The target is a bacterial glutaredoxin, a small thiol-disulfide redox protein. The site takes in the loop bearing its first active-site cysteine, two nearby loops and the flanking helices.

Target sequence: MINNNSAIIVYSTSWCGPCASAKRLLKEKGFSFDEVDIEENGMTREDLYEKTGGRTVPQIVVDGKTIGGYNNLLELESDGMLIV

The starting binder is an antibody Fv: VH: QVQLPESGPRLVKPSETLSLTCSVSGESIKNYDYSWTWIRQHPGKGLEWIGNIDVRGFADYSPSLKTRLTISIDTSKNQFYLRLNSATAADTAVYYCARIYYLENDEFVEYQPIDVWGQGTTVTVSS VL: DIVMTQSPLSLPVTPGEPASISCRSSQSLSSLFVDGPLDWYLQKPGQSPQLLIYLASNRASGVPDRFSGSGSGTYFTLKISRVEAEDVGVYYCMQSRELPHTFGQGTKVEIK

The predicted pose of the binder on its target:
Amino acid sequence: MINNNSAIIVYSTSWCGPCASAKRLLKEKGFSFDEVDIEENGMTREDLYEKTGGRTVPQIVVDGKTIGGYNNLLELESDGMLIV
Amino acid sequence: QVQLPESGPRLVKPSETLSLTCSVSGESIKNYDYSWTWIRQHPGKGLEWIGNIDVRGFADYSPSLKTRLTISIDTSKNQFYLRLNSATAADTAVYYCARIYYLENDEFVEYQPIDVWGQGTTVTVSS
Amino acid sequence: DIVMTQSPLSLPVTPGEPASISCRSSQSLSSLFVDGPLDWYLQKPGQSPQLLIYLASNRASGVPDRFSGSGSGTYFTLKISRVEAEDVGVYYCMQSRELPHTFGQGTKVEIK
Repeated sequence: MINNNSAIIVYSTSWCGPCASAKRLLKEKGFSFDEVDIEENGMTREDLYEKTGGRTVPQIVVDGKTIGGYNNLLELESDGMLIV
Repeated sequence: QVQLPESGPRLVKPSETLSLTCSVSGESIKNYDYSWTWIRQHPGKGLEWIGNIDVRGFADYSPSLKTRLTISIDTSKNQFYLRLNSATAADTAVYYCARIYYLENDEFVEYQPIDVWGQGTTVTVSS
Repeated sequence: DIVMTQSPLSLPVTPGEPASISCRSSQSLSSLFVDGPLDWYLQKPGQSPQLLIYLASNRASGVPDRFSGSGSGTYFTLKISRVEAEDVGVYYCMQSRELPHTFGQGTKVEIK
């Protein structure tokens, strides 16, 4: 369950299509979230793995727990788990 | 085995709407591994990217076309669509629909090549 | 917009000989993670484009070993080690570093 009080971080790059879609879905649902562009922040793929458990973008982290990427967010929406 | 036939009127009058359908066969448009794109080929200018759309309906548009352009998707019909309002002769082209495959793996590659293209349909904008 | 410039625009070849096509971008395509989001497509006569090379250097499935890609930053090359008759057509590079995605003008490869 993701709700209005959840602390959401999206790890992304500027040229990543699924990253843009994940952010658009969160915005459409009314969630606030922080964005971390891994290129702009000089993060390596290993840095991303240490922070999130994944080496690709997007990585969506909710209250310090990684839920995965855009497909995982879509599954949560389909299951009714994205509630503001 | 996957096919992406384009369909729609081949002749469009100036100021009218150019409308095309891409019918996806051999796979589900709901597959999260893919997103969908329209590309056109104007004689003498080569290939031009028009825009993308994903399964959820989020679209990106070429800035030069954005004010006239709508891309939409209907997953129940396994189709996605192009609508370009206020057509002019400059819109005369061969229009392709195509599939974008999202590469995402532990080899540190997430990438979006256009790996399957439709046959293309010629649209002429003329009086 | 990132402008992609191909050279040459026309490339007559003799079968069995090597061929080389370059693609230059108006801005660096470099990424911290990859050489650049730069793809190569071939449009054979009367056909739709088909993917040959993605991410500058990776061959797409089913593409023969005679095709190779290289480059980074602003300069990219597609090489055909031994041209075959089936390789004729127009070759396009495309960048997907930023929107709008843009193609080069194309290089027409034809048999002398």

Numbering runs sequentially along each chain. Binder residues are marked heavy or light, and unmarked residues are the target's. All structures and changes in binding here are computed, not measured.

We begin with heavy Phe58Val and Glu104Asp. The phenylalanine lies against Ser21, Arg24, Leu25 and Glu28, and the glutamate hydrogen-bonds to Thr56. Taken together, the substitutions are predicted to strongly disfavor binding. No reliable complex emerges, so I can only suggest that the shorter side chains fail to reach their partners.

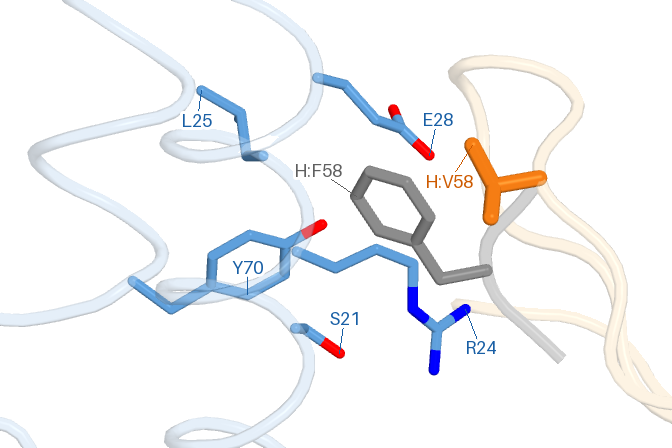
Heavy Phe58Val beside target Ser21, Arg24, Leu25 and Glu28, with the old side chain gray, the new one orange and target residues blue. Throughout, dashed lines are the polar contacts of just the one model drawn; a bond that most other predictions lack is treated as absent in the text.

Still using the starting design as the template, we try heavy Arg56Ala and Phe58Ile. The arginine forms salt bridges with Glu28 and Glu77, beside the phenylalanine's helical patch. All told, this variant is predicted to bind far more weakly. The alanine touches only Leu25, and the isoleucine only Arg24 and Leu25. A few new contacts elsewhere apparently cannot replace the salt bridges and the broad ring.

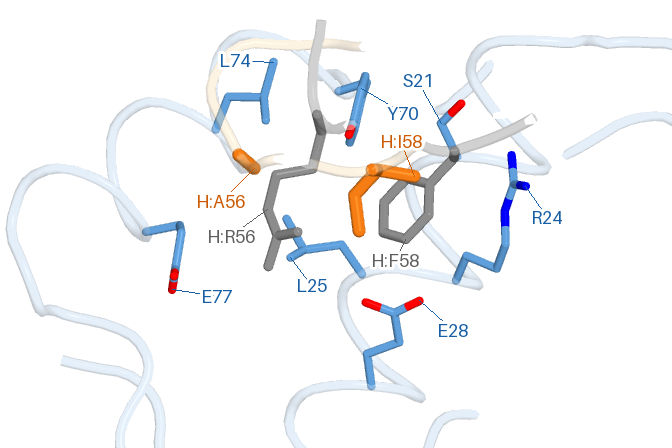
Heavy Phe58Ile and Arg56Ala near target Arg24, Leu25, Glu28 and Glu77.

Next come heavy Arg56Ser and Glu110Trp with light Phe33Asp and Arg97Lys. Heavy Arg56 holds its two glutamates, while heavy Glu110 pairs with Arg45 and bonds to the Val57 backbone. Light Phe33 covers Ile38, Glu39, Thr44 and Arg45, and light Arg97 meets Trp15 and Glu39. By prediction, the variant probably binds much less strongly. The serine bonds to Tyr70 and the tryptophan reaches Trp15, Cys16 and Pro18, but both positions lose their salt bridges. The aspartate retains only Arg45 and the lysine only Glu39, so the cost is likely shared.

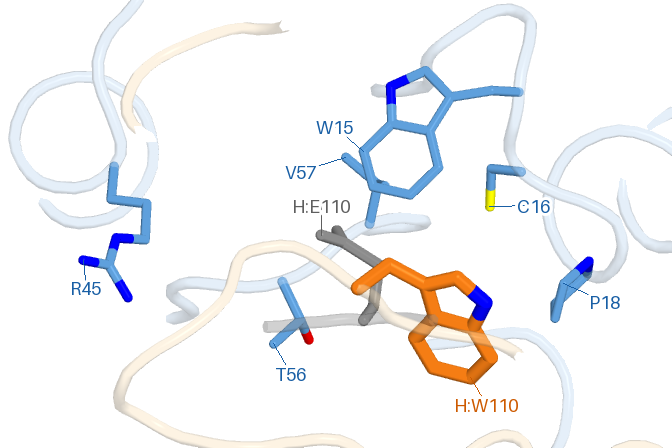
Heavy Glu110Trp among target Trp15, Cys16, Pro18, Arg45 and Val57.

Heavy Tyr32Phe, Asp60Leu and Tyr102Ala arrive with light Phe33Tyr. The old residues contact, respectively, Asn71 and Leu74, Arg24, Pro18, and the patch around Ile38. In this model, the set appears to leave the binder much worse at binding. Its placement is uncertain, though removing the Arg24 salt bridge and the ring over Pro18 could plausibly hurt.

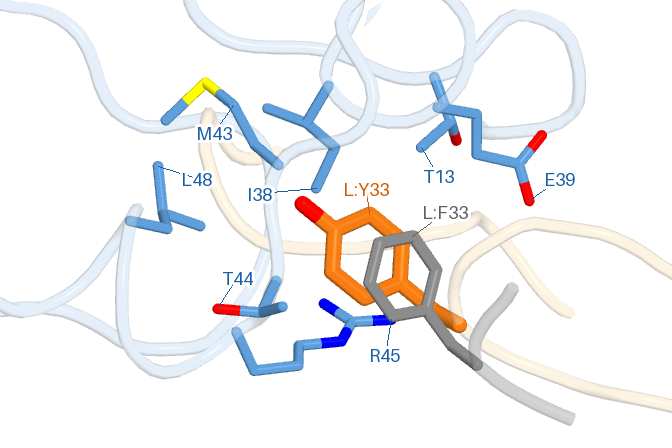
Light Phe33Tyr, overlaid on the template's pose, near target Ile38, Glu39, Met43 and Arg45.

Another variant combines heavy Tyr32Glu, Arg56Lys, Asp60Gly and Tyr111Ile. These positions supply packing on Asn71 and Leu74, salt bridges to Glu28, Glu77 and Arg24, and a glancing touch on Trp15. The predicted effect on affinity is severely detrimental. There is no trustworthy pose to inspect, but I suspect disruption of the charge pairs along the helices.

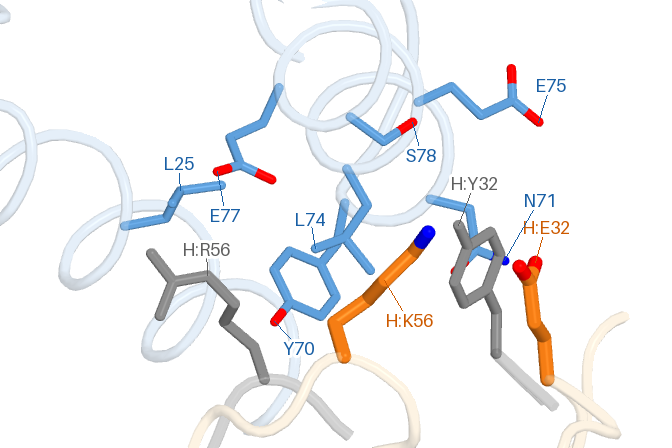
Heavy Arg56Lys and Tyr32Glu beside target Asn71, Leu74, Glu75 and Glu77.

Now take heavy Phe108Ile, Val109Ile and Glu110Phe with light Pro37Phe. Only the glutamate is well engaged, with Arg45, Thr56 and Val57; the old phenylalanine grazes Arg45, and the other two lack stable contacts. This variant is a keeper, predicted to bind better, and becomes the template. Heavy Ile109 nestles among Trp15, Arg45, Thr56 and Val57, pairing its backbone with that of Val57. Heavy Phe110 covers Trp15, Cys16, Pro18 and Val57, and light Phe37 also reaches Trp15. Burying this largely nonpolar surface seems to outweigh the lost Arg45 salt bridge, though no single substitution can claim the gain.

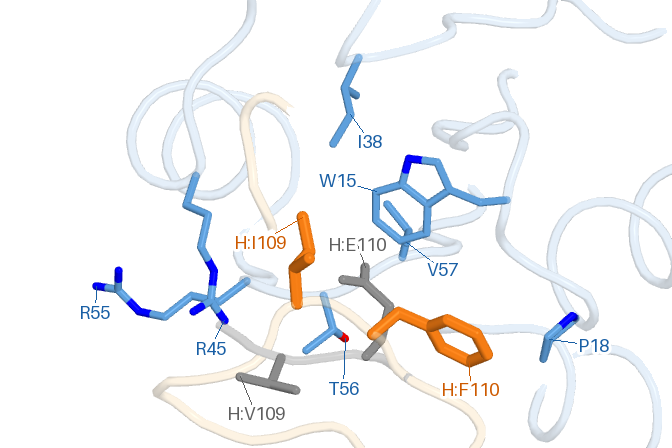
Heavy Glu110Phe and Val109Ile with target Trp15, Pro18, Arg45 and Val57.

On this template we try heavy Phe58Tyr, Asp106Thr, Ile108Met and Phe110Tyr. The two rings sit around Leu25 and Pro18, the aspartate's backbone bonds to Arg45, and the isoleucine brushes Arg45 and Thr56. Taken as a group, they appear in the calculation to disfavor binding heavily. Heavy Tyr58 gains a hydrogen bond to Glu28, but heavy Thr106 lets go of Arg45, heavy Tyr110 leaves Val57, and heavy Ile109 loses its backbone pairing. That suggests a poorly seated CDR-H3.

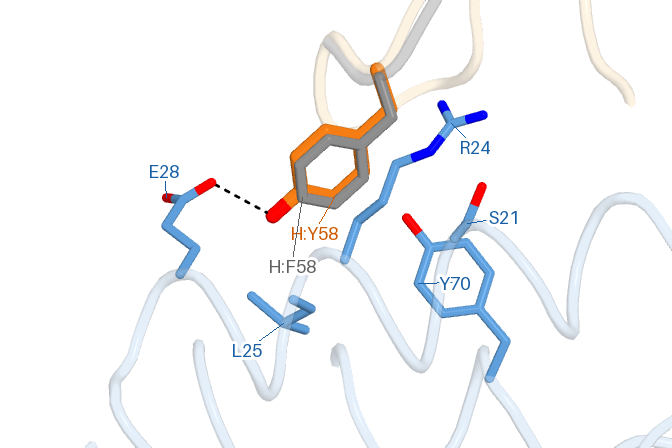
Heavy Phe58Tyr beside target Ser21, Arg24, Leu25 and Glu28.

Heavy Ile108Thr and light Ser31Phe alter marginal contacts, the first with Arg45 and Thr56, the second with Trp15 and Glu39. All told, the modelled variant binds far more weakly. The new ring reaches Thr13 and Glu39 and the threonine stays peripheral, but heavy Ile109 loses Trp15 and Thr56, and heavy Phe110 loses Val57. Changes at the rim seem to loosen the center.

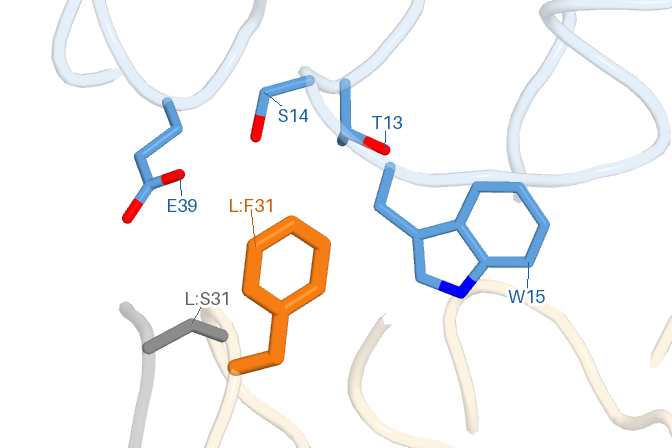
Light Ser31Phe near target Thr13, Ser14, Trp15 and Glu39.

With heavy Ala59Arg and light Leu32Tyr, we replace an alanine that skims Arg24 and a leucine that holds Glu39 through packing and a backbone hydrogen bond. The prediction is that this variant probably binds much less strongly. The arginine hardly engages, while the tyrosine keeps the backbone bond and shifts onto Thr44. Heavy Glu104 loses its bond to Thr56, but these modest changes do not explain so large a drop.

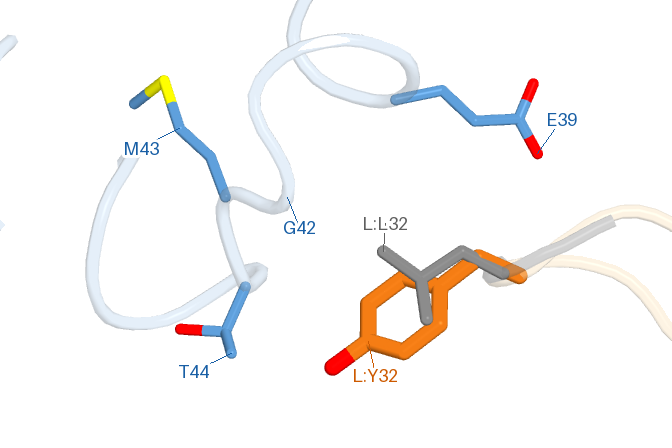
Light Leu32Tyr beside target Glu39, Gly42, Met43 and Thr44.

Heavy Asp60Gln, Tyr102Phe and Glu104Thr come with light Arg97Ala. The heavy residues contact Arg24, Pro18 and Thr56, respectively, and the light arginine holds Trp15 and Glu39. In this model, the binder appears far worse at binding the target. No dependable arrangement is found, perhaps because salt bridges disappear on both sides of the site.

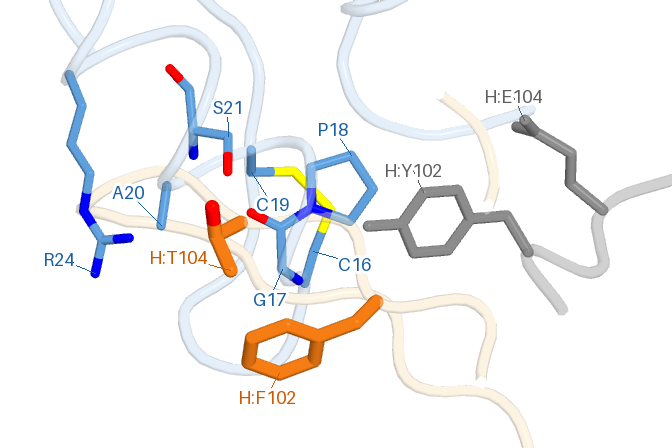
Heavy Glu104Thr and Tyr102Phe, overlaid on the template's pose, near target Cys16, Gly17 and Pro18.

Then we have heavy Lys30Ser and Asn105Gly with light Phe33Tyr and Val34Gly. The lysine and valine have no consistent partners, the asparagine's backbone bonds to Arg45, and the phenylalanine spans Trp15 and the Ile38 patch. The expected effect on affinity is strongly detrimental. The complex cannot be placed with confidence; two new glycines may make the loops too flexible.

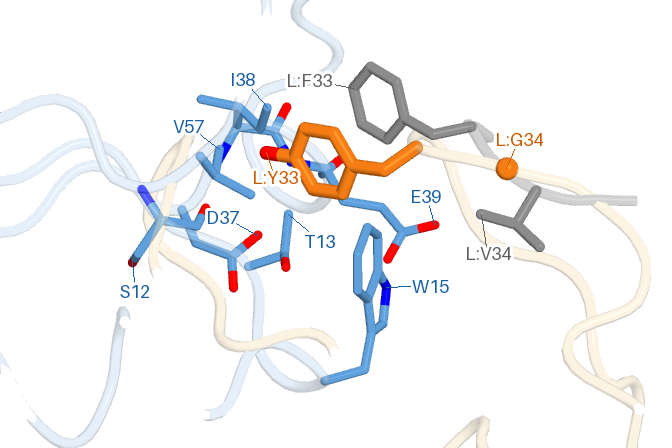
Light Phe33Tyr and Val34Gly, overlaid on the template's pose, near target Trp15, Ile38 and Glu39.

Heavy Glu104Ser is paired with light Phe33Tyr. The glutamate hydrogen-bonds to Thr56, and the ring touches Trp15, Ile38, Glu39, Thr44 and Arg45. This one is a keeper, computed to bind better, and both substitutions enter the template. The serine rests on Thr56 without the hydrogen bond. The tyrosine keeps Trp15, Ile38 and Glu39 and bonds to the backbones of Ile38, Glu39 and Met43. Its hydroxyl looks well suited to those exposed peptide groups, but the gain belongs to the pair.

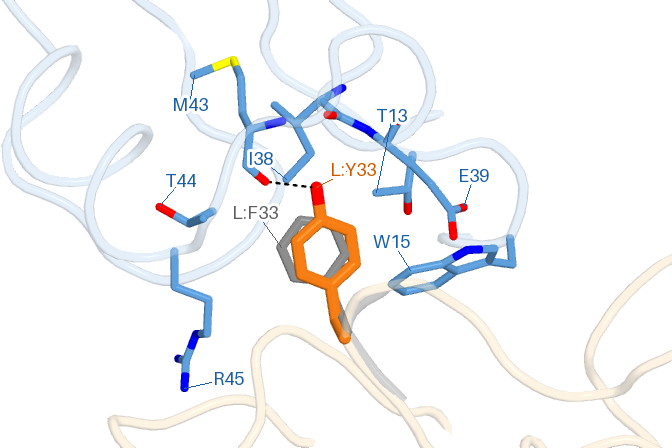
Light Phe33Tyr among target Trp15, Ile38, Glu39 and Met43.

Light Tyr33Phe removes that hydroxyl, alongside heavy Tyr32His at a position touching Asn71, Leu74 and Glu75. Taken together, they appear about neutral for predicted binding, and the template stays. The histidine keeps Asn71 and Leu74, while the phenylalanine trades the backbone bonds for packing on Thr44 and Arg45, perhaps an even exchange.

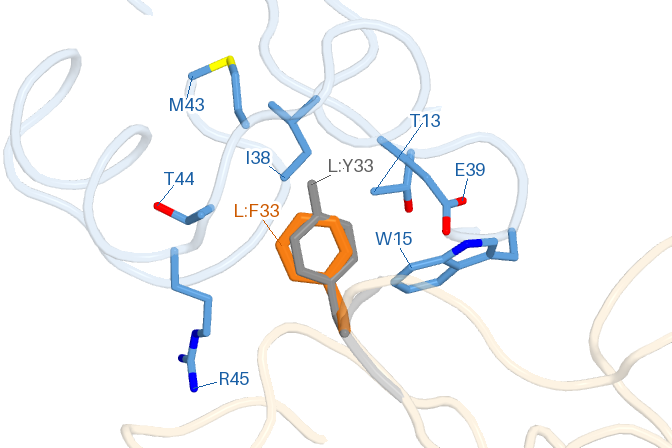
Light Tyr33Phe with target Ile38, Glu39, Thr44 and Arg45.

Light Tyr33Phe returns with light Ser31Thr, where the serine only brushes Trp15 and Glu39. As modelled, this variant probably binds about as strongly, and it is not carried forward. The threonine leans on Glu39 and the phenylalanine makes the same trade. Two neutral reversions suggest that the hydroxyl is dispensable and that heavy Ser104 may have contributed earlier, although neither is tested alone.

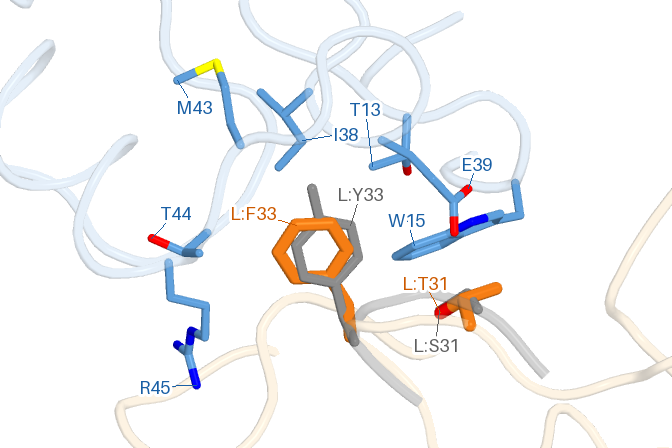
Light Tyr33Phe and Ser31Thr near target Thr13, Trp15, Ile38 and Glu39.

Heavy Asp106Glu and light Phe37Leu change residues that bond to Arg45 and lie against Trp15, respectively. In this model, they appear to leave the binder no better or worse at binding, so the template stands. Both contacts survive, presumably because the first uses the binder's backbone and leucine is hydrophobic enough for the second.

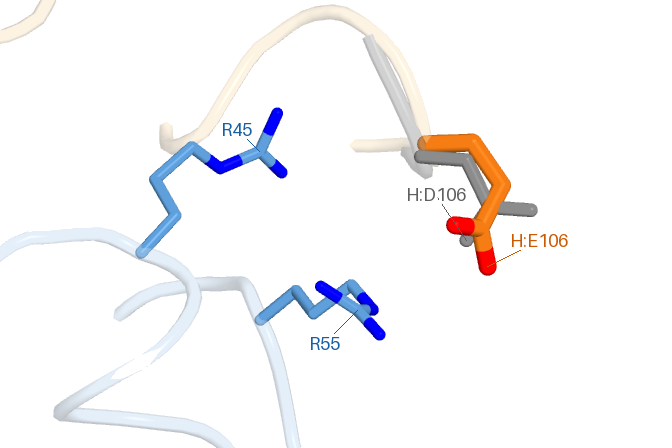
Heavy Asp106Glu beside target Arg45 and Arg55.

Heavy Asp54Thr and Phe110Met replace an aspartate hydrogen-bonded to Ser21 and Tyr70 and the ring covering Trp15, Cys16, Pro18 and Val57. Here the model appears to leave the binder worse at binding. Methionine keeps all the ring's partners, whereas threonine only grazes Ser21 and Tyr70. The lost hydrogen bonds are the likelier cause, though methionine's flexibility could also cost something.

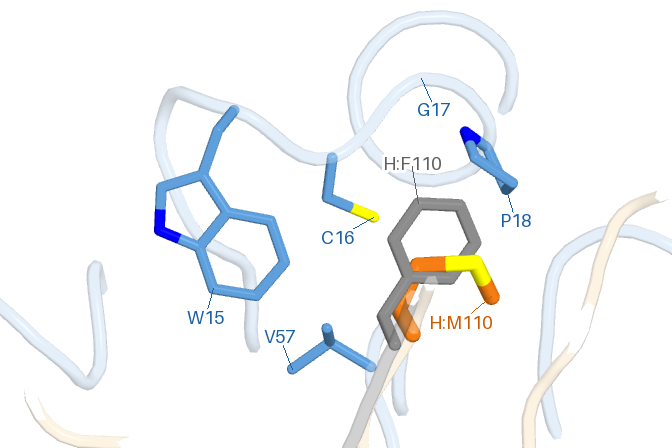
Heavy Phe110Met among target Trp15, Cys16, Pro18 and Val57.

The best predicted design carries heavy Glu104Ser, Phe108Ile, Val109Ile and Glu110Phe with light Phe33Tyr and Pro37Phe: VH: QVQLPESGPRLVKPSETLSLTCSVSGESIKNYDYSWTWIRQHPGKGLEWIGNIDVRGFADYSPSLKTRLTISIDTSKNQFYLRLNSATAADTAVYYCARIYYLSNDEIIFYQPIDVWGQGTTVTVSS VL: DIVMTQSPLSLPVTPGEPASISCRSSQSLSSLYVDGFLDWYLQKPGQSPQLLIYLASNRASGVPDRFSGSGSGTYFTLKISRVEAEDVGVYYCMQSRELPHTFGQGTKVEIK

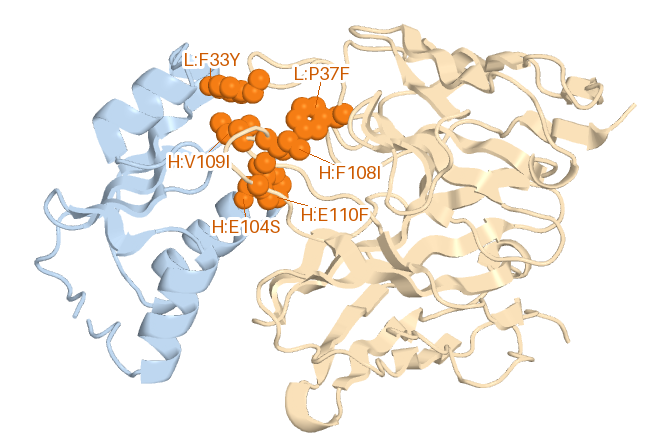
The final complex, with the target pale blue, the binder pale orange and side chains that differ from the start as orange spheres.

The predictions favor a hydrophobic center over Trp15, Pro18 and Val57, supplied by heavy Ile109 and Phe110, with phenylalanine or leucine at light 37. The binder's backbone matters too: heavy 105 to 107 hold Arg45, and heavy 109 pairs with Val57. A small serine suffices at heavy 104. Around Ile38 and Glu39, either phenylalanine or tyrosine serves at light 33, supported by light Leu32 and Arg97.

On the helices, the favored designs keep heavy Asp54 for hydrogen bonds, heavy Phe58 for broad packing, and heavy Arg56 and Asp60 for complementary charge. Because substitutions always come in groups, the cautions are inferences: avoid removing those charge pairs, shrinking heavy Phe58, adding glycines to the contact loops, or changing the rim in ways that pull CDR-H3 away from Val57.